Interviewer: The site on this DUF3887 domain-containing protein from Bacillaceae is largely helical, with acids and amides surrounding a few hydrophobic side chains. How can an antibody grip a surface that water already suits so well?

The target sequence is: MLLLLLSACGGTKVDEETSEKMIQQAEGVVQLLNDQQYEELVETFDSTLKKELTEERLKEIEPILEESGDLEKFEKSSVEEKDGHYIVVLVAKHANDQRIFTVTINKSNQVSGLFVK

The starting antibody Fv is: VH: EVKLVESEGGLVQPGSSMKFSCTASGFTFSSYSMAWVRQVPGKGLEWVANIRRDGDKTDYLDSLKSRFIISRDNAKNILYLQMSSLKSEDTATYYCARLWLVFAMDYWGQGTTLTVSS VL: DIVMTQSQKFMSTSVGDRVSVTCKASQNINGFLAWYQQKPGQSPKALIYSASIRFSGVPDRFTGSGSGTDFTLTINNVQSEDLAYFCQQNDNNPWTFGGGTKLEIK

In silico complex, binder last:
């Protein structure tokens, strides 16, 4: 498993048990997004993200995500902790393309950031 | 609406095998990890096993690991529990459950009762 | 294994009361605690995850609190259908449940 090494940039390494749990949570969040389960997805958000990334906004990016085709598997992942947040990076294989998702999880286990490349 | 329906339970003798199925509807089954939990009379709730959404990883209560197999068929929306070498202590109501991410079982079936008795 | 202890098996209460159900873990579970309600003859229903986050549709009269090893489910305005409550940790395998607390409504 390839570790994305930005630990010299102030991130703290996370123990394996916690990393595995955060990765599973982030994969579940990305799965909700790719399956267009927007009501459930928004329920995972903290209050700030709920205001910024509504179901309506998620529907607007739907065509962009659909260009990659169906999500097939997660190939690589990393977790670091920074400023009270877990930052999970997932490399996902889709039918037509590869995507990188970044899921930020706060210490109350809510999603505080969701980014896709 | 989310619905989980376990197959019919039964009365079996010690040493028997039994397979439960759980048919899921009202949600995208392949997006969710699933679990079996049993409720033992007098002993309460006991986690049996989890299976990841794609079926690639399973976890078991250690004491059941050699005798119980969790599996899933994402094309048919069915979760399974194969139980072998059944003992009287396996007598319980078995629940199929959907996992909410890594946190909890957010939806449970109605339960199906297994009685293992001579 | 992490042992989850609900020290009170039964609690007497009345409709409208405020009740606190406690749950103690044998070690720090990092806030990975869920609460369930179970009515007689029914399967459990999820109330709270991550110690304090209510599931959608759960009334705000249910409040989860605590950290480390000590957790509390507070039930305001007890209803006639509020019967049994279980805690569960999912920090480590095996996932384990408390023994349950049954409310006896007078």

Designer: In principle, by covering nonpolar surface while giving buried polar groups new partners. Every structure and binding effect we discuss is computed, not measured. Numbering is sequential along each chain. Antibody residues carry VH or VL, and all others are the target's. The parent sequence is the best design so far.

Interviewer: With tyrosine in place of VH Ser31, leucine in place of VL Phe32 and phenylalanine in place of VL Asn90, would binding get stronger?

Designer: No, it is predicted to weaken greatly. Originally, VH Ser31 hydrogen-bonds to Asp35, VL Phe32 rests against Lys21 and Asn109, and VL Asn90 makes a backbone hydrogen bond with Lys21. The edited antibody cannot be placed reliably, so contacts cannot explain the loss. The parent sequence stays.

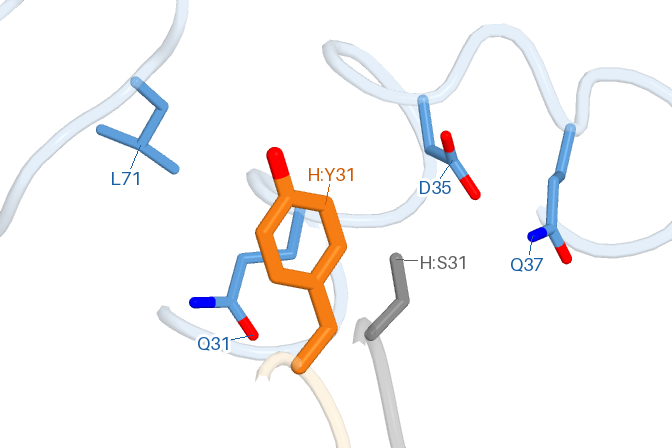
Tyrosine in place of VH Ser31, with the old side chain gray, the new orange, and target Gln31, Asp35, Gln37 and Leu71 blue. Dashes in these pictures mark polar contacts in a single prediction; some don't hold up in repeat predictions, and the text doesn't count them.

Interviewer: Glutamine in place of VH Thr28, arginine in place of VH Ser30 and threonine in place of VH Arg53 would impair recognition. True?

Designer: Not true; predicted recognition improves, and all three enter the parent sequence. VH Gln28 adds a hydrogen bond to the Asp35 backbone. VH Arg30 forms salt bridges with Asp35 and Asp70, where serine had no lasting partner. VH Thr53 gives up arginine's bridge to Glu27 but hydrogen-bonds to Gln31. This trial cannot apportion the credit.

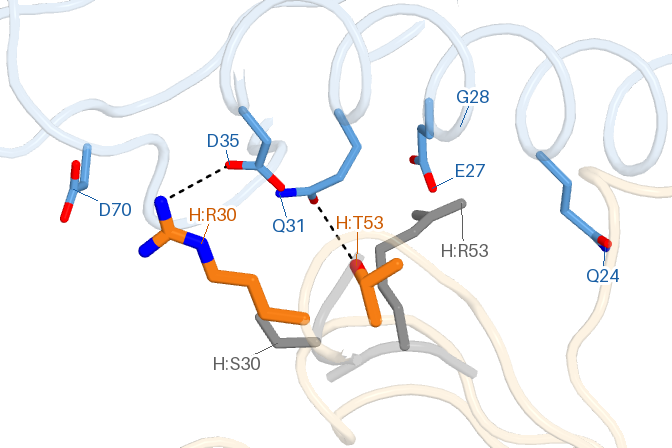
Threonine in place of VH Arg53 and arginine in place of VH Ser30, with target Glu27, Gln31, Asp35 and Asp70.

Interviewer: Gain, loss or no change from asparagine in place of VH Ser31, lysine in place of VL Ser50 and arginine in place of VL Asn92?

Designer: A large predicted loss. The replaced residues' hydrogen bonds to Asp35, Asn109 and Glu17, respectively, disappear, as does the bridge from VH Arg30 to Asp35. New bonds, including a backbone one between VH Asn31 and Gln31, apparently cannot compensate. No single edit can be blamed.

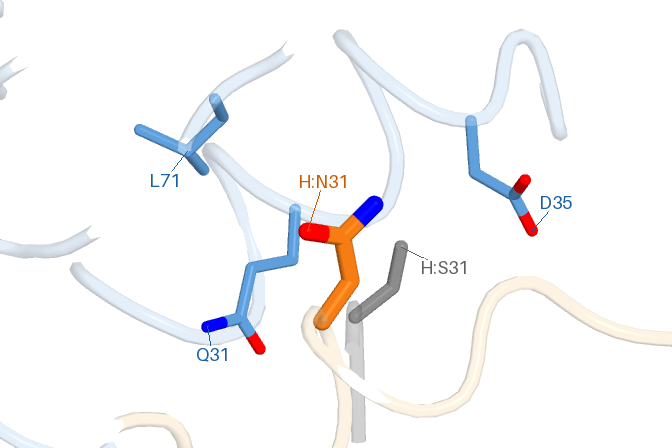
Asparagine in place of VH Ser31, the old binder overlaid on the new pose, with target Gln31, Asp35 and Leu71.

Interviewer: If the binder carried tyrosine in place of VH Trp100, would it bind more strongly?

Designer: No, modelled binding weakens instead. Tryptophan spans Leu32, Glu40 and Thr44, whereas tyrosine keeps only Thr44. The smaller ring probably covers too little of this patch.

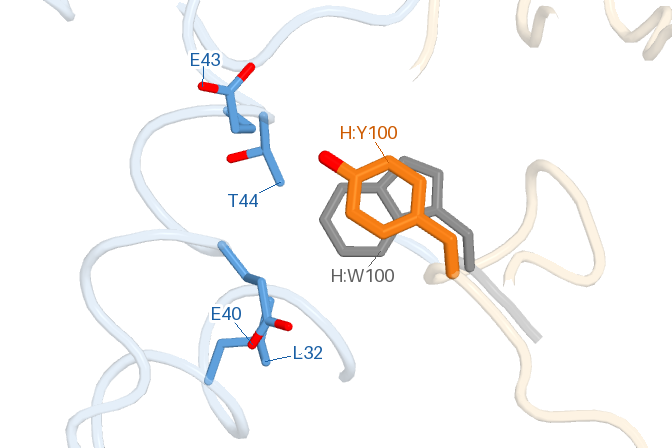
Tyrosine in place of VH Trp100, with target Leu32, Glu40, Glu43 and Thr44.

Interviewer: Phenylalanine in place of VH Leu101 would impair recognition. True?

Designer: True, and severely in the prediction. Leucine lies against Gly28, and the ring also reaches Gln25, Val29, Leu32 and Thr44. Yet VH Thr53 loses Gln31, and VH Ser31 loses its packing against Asp35. The extra bulk may shift the neighbouring loops, so more contact locally need not mean a better fit.

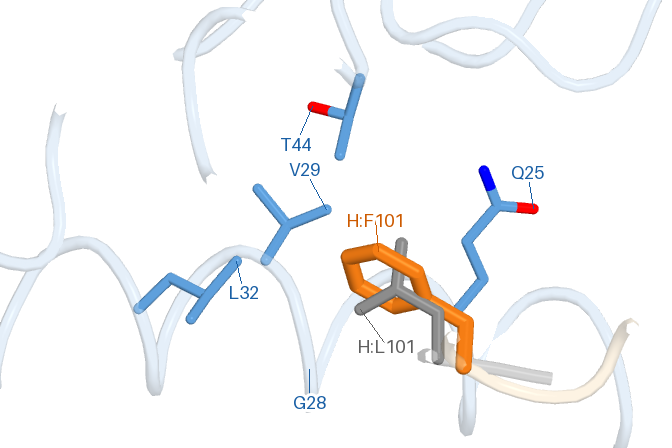
Phenylalanine in place of VH Leu101, with target Gln25, Gly28, Val29, Leu32 and Thr44.

Interviewer: Gain, loss or no change from tryptophan in place of VL Asp91?

Designer: A predicted gain, and it joins the parent sequence. Aspartate only grazes Lys21. Tryptophan lies across Glu17, Thr18 and Lys21 and hydrogen-bonds to Glu17. Even charged residues have nonpolar stems, which a broad ring plausibly exploits.

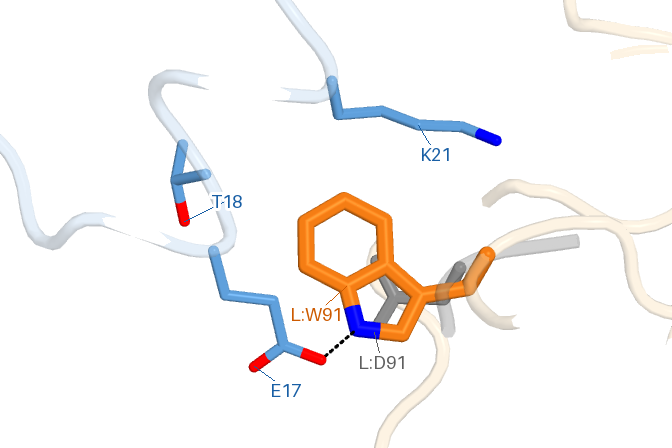
Tryptophan in place of VL Asp91, with target Glu17, Thr18 and Lys21.

Interviewer: Would proline in place of VH Val102 strengthen binding?

Designer: No, computed binding weakens sharply. Proline keeps valine's contacts with Gln24 and Gln25 but loses Lys21, and VH Leu101 comes off Gly28. Its constrained backbone may reshape the loop.

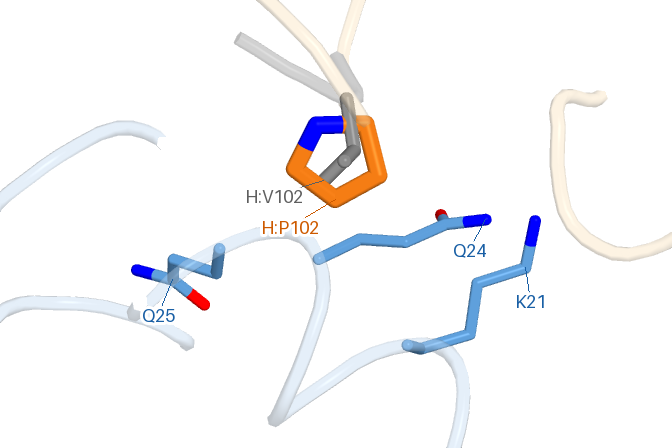
Proline in place of VH Val102, with target Lys21, Gln24 and Gln25.

Interviewer: Glutamate in place of VL Trp91 would impair recognition. True?

Designer: True, predicted recognition suffers. The ring's hold on Glu17, Thr18 and Lys21 dwindles to a brush with Lys21, much as with aspartate, and VL Asn92 loses its bond to Glu17. Coverage seems to matter more here than offering lysine an opposite charge.

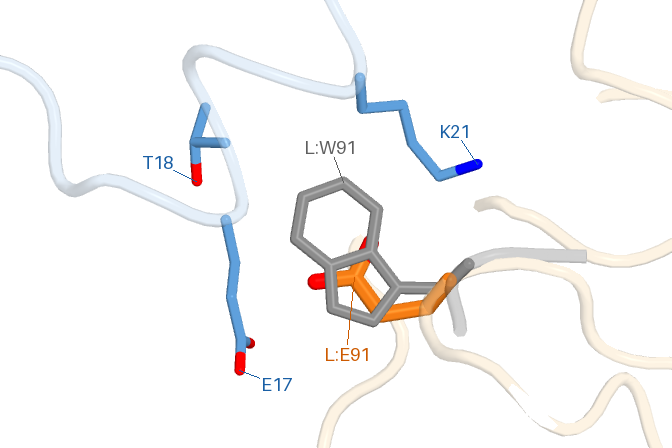
Glutamate in place of VL Trp91, with target Glu17, Thr18 and Lys21.

Interviewer: Gain, loss or no change from leucine in place of VH Asp54?

Designer: A computed gain, carried into the parent sequence. Aspartate has no stable partner, while leucine settles against Leu71, Glu72, Lys73 and Phe74, probably burying surface along this strand. VH Lys57 also gains a salt bridge to Glu27, though some VL packing is lost, including that of VL Trp91 against Glu17.

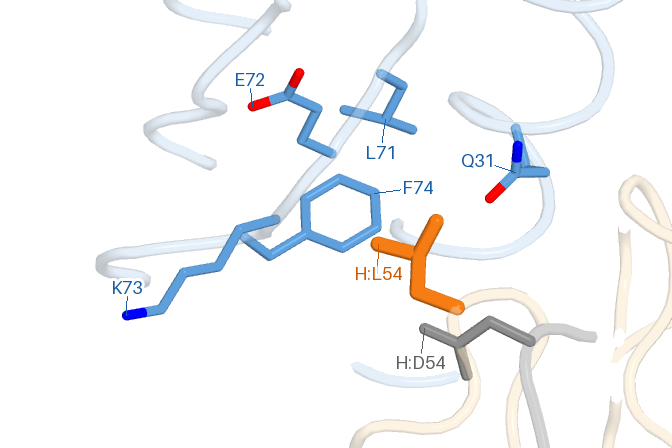
Leucine in place of VH Asp54, with target Leu71, Glu72, Lys73 and Phe74.

Interviewer: With isoleucine in place of VH Leu101, would binding get stronger?

Designer: No, it is expected to stay about the same, so leucine remains. Both touch Gly28 and Thr44, and isoleucine adds Gln25. This spot seems to tolerate different branching better than phenylalanine's bulk.

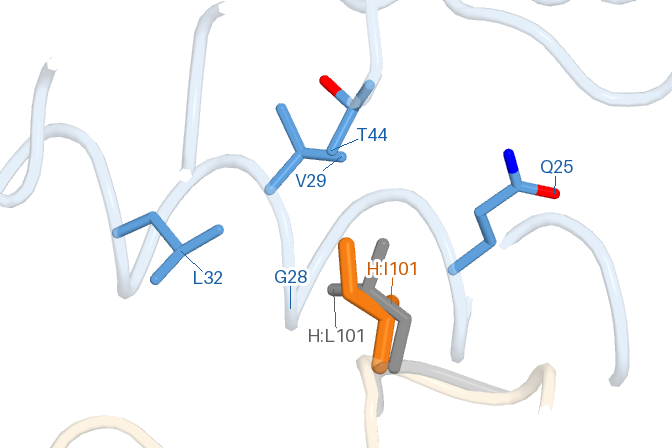
Isoleucine in place of VH Leu101, with target Gln25, Gly28 and Thr44.

Interviewer: Histidine in place of VH Arg52 would impair recognition. True?

Designer: Not true; predicted recognition stays roughly steady, and the parent sequence keeps arginine. Histidine retains the Gln24 contact without the salt bridge to Glu27. That bridge may be dispensable because VH Lys57 also pairs with Glu27.

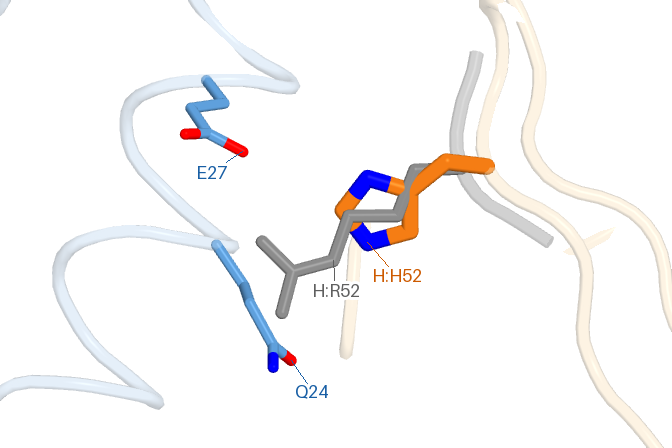
Histidine in place of VH Arg52, with target Gln24 and Glu27.

Interviewer: Gain, loss or no change from valine in place of VH Thr53?

Designer: A predicted loss. Valine has nearly threonine's shape and still touches Gln31, but cannot make the hydrogen bond. That points to the hydroxyl as the useful feature.

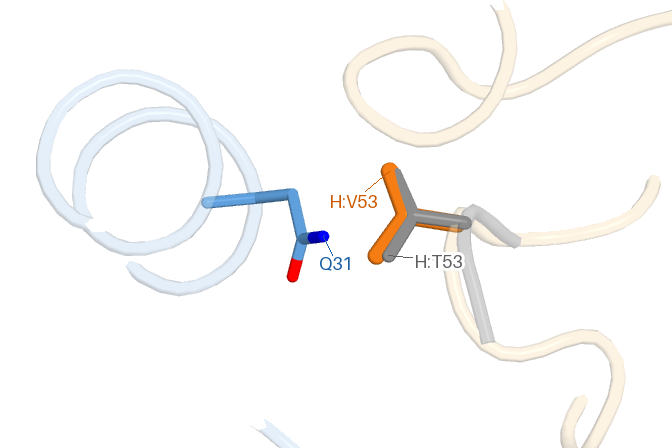
Valine in place of VH Thr53, with target Gln31.

Interviewer: Would leucine in place of VH Thr53 strengthen binding?

Designer: No, modelled binding becomes much weaker. Leucine also touches Gln31 without bonding to it. In addition, VH Lys57 loses Glu27 and VH Gln28 moves from Gln37 to Asp35, suggesting that size compounds the missing hydroxyl.

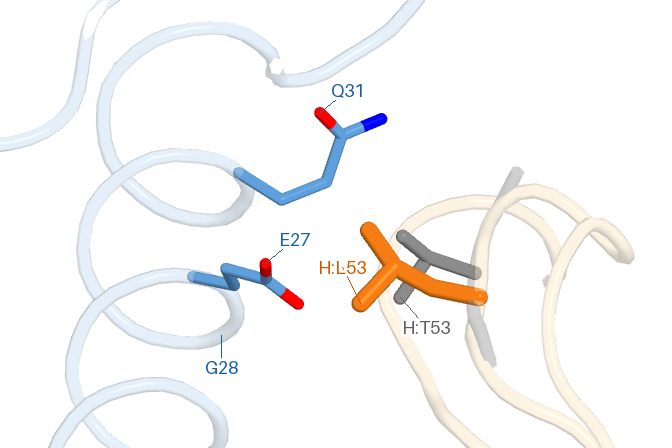
Leucine in place of VH Thr53, with target Glu27, Gly28 and Gln31.

Interviewer: Glutamate in place of VH Arg30, aspartate in place of VL Asn30 and alanine in place of VL Trp91 would impair recognition. True?

Designer: True, the predicted impairment is large. VH Glu30 trades bridges to Asp35 and Asp70 for a negative charge beside Asp35. VL Asp30 loses a faint contact with Asn109, and VL Ala91 merely skims the patch tryptophan covered. Repulsion and lost packing are both plausible, but this trial cannot separate them.

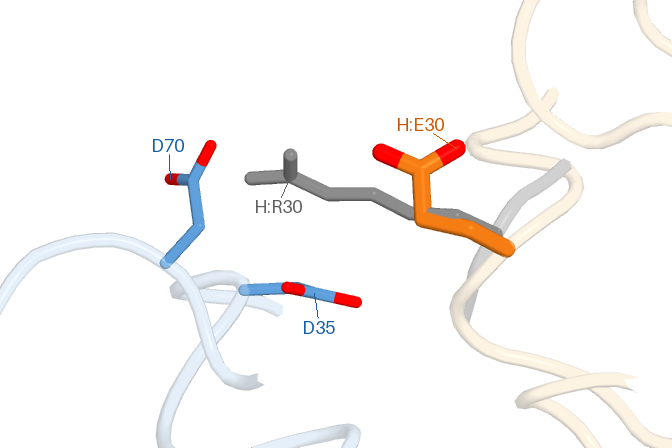
Glutamate in place of VH Arg30, with target Asp35 and Asp70.

Interviewer: Gain, loss or no change from arginine in place of VH Tyr32?

Designer: Essentially no predicted change, so tyrosine stays. It only brushes Leu32 and Glu40, whereas arginine forms a salt bridge with Glu40. The cost of stripping water from both charges may cancel the benefit.

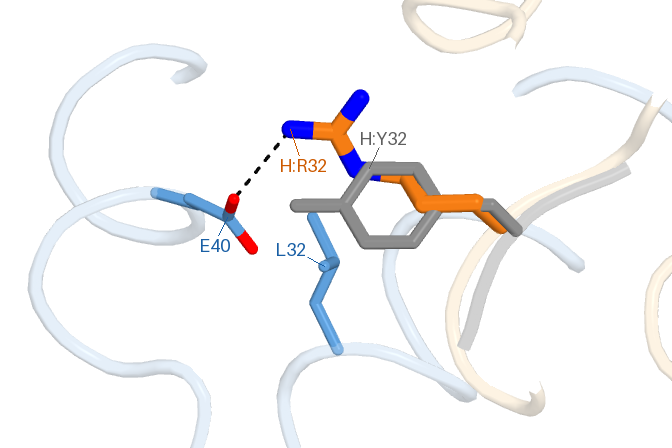
Arginine in place of VH Tyr32, with target Leu32 and Glu40.

Interviewer: Which design comes out best overall?

Designer: The one carrying VH Gln28, VH Arg30, VH Thr53, VH Leu54 and VL Trp91. Its predicted binding is far better than the start's, and its interface is modelled with confidence.

Its sequence is: VH: EVKLVESEGGLVQPGSSMKFSCTASGFQFRSYSMAWVRQVPGKGLEWVANIRTLGDKTDYLDSLKSRFIISRDNAKNILYLQMSSLKSEDTATYYCARLWLVFAMDYWGQGTTLTVSS VL: DIVMTQSQKFMSTSVGDRVSVTCKASQNINGFLAWYQQKPGQSPKALIYSASIRFSGVPDRFTGSGSGTDFTLTINNVQSEDLAYFCQQNWNNPWTFGGGTKLEIK

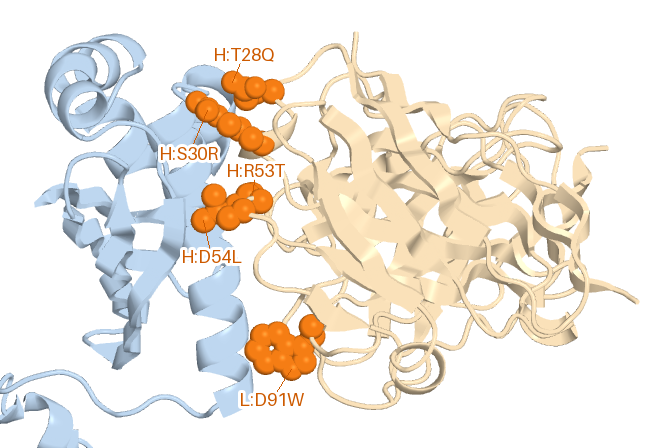
The final complex, with the target pale blue, the binder pale orange and side chains that differ from the start as orange spheres.

Interviewer: What does this target want from a binder?

Designer: The predictions favor broad rings at VH Trp100, over Leu32, Glu40 and Thr44, and at VL Trp91, over Thr18 and Lys21. They favor moderate aliphatic side chains too: leucine or isoleucine at VH 101, valine at VH 102, and leucine at VH 54 against Leu71 through Phe74. Among polar groups, they favor a small hydroxyl at VH 53 for Gln31 and, on evidence from combined edits only, arginine at VH 30 and serine at VH 31 near Asp35.

They disfavor acids at VL 91 and VH 54, phenylalanine at VH 101, proline at VH 102 and purely hydrophobic replacements at VH 53. An extra salt bridge or more contact is not enough by itself, especially if neighbouring interactions are lost.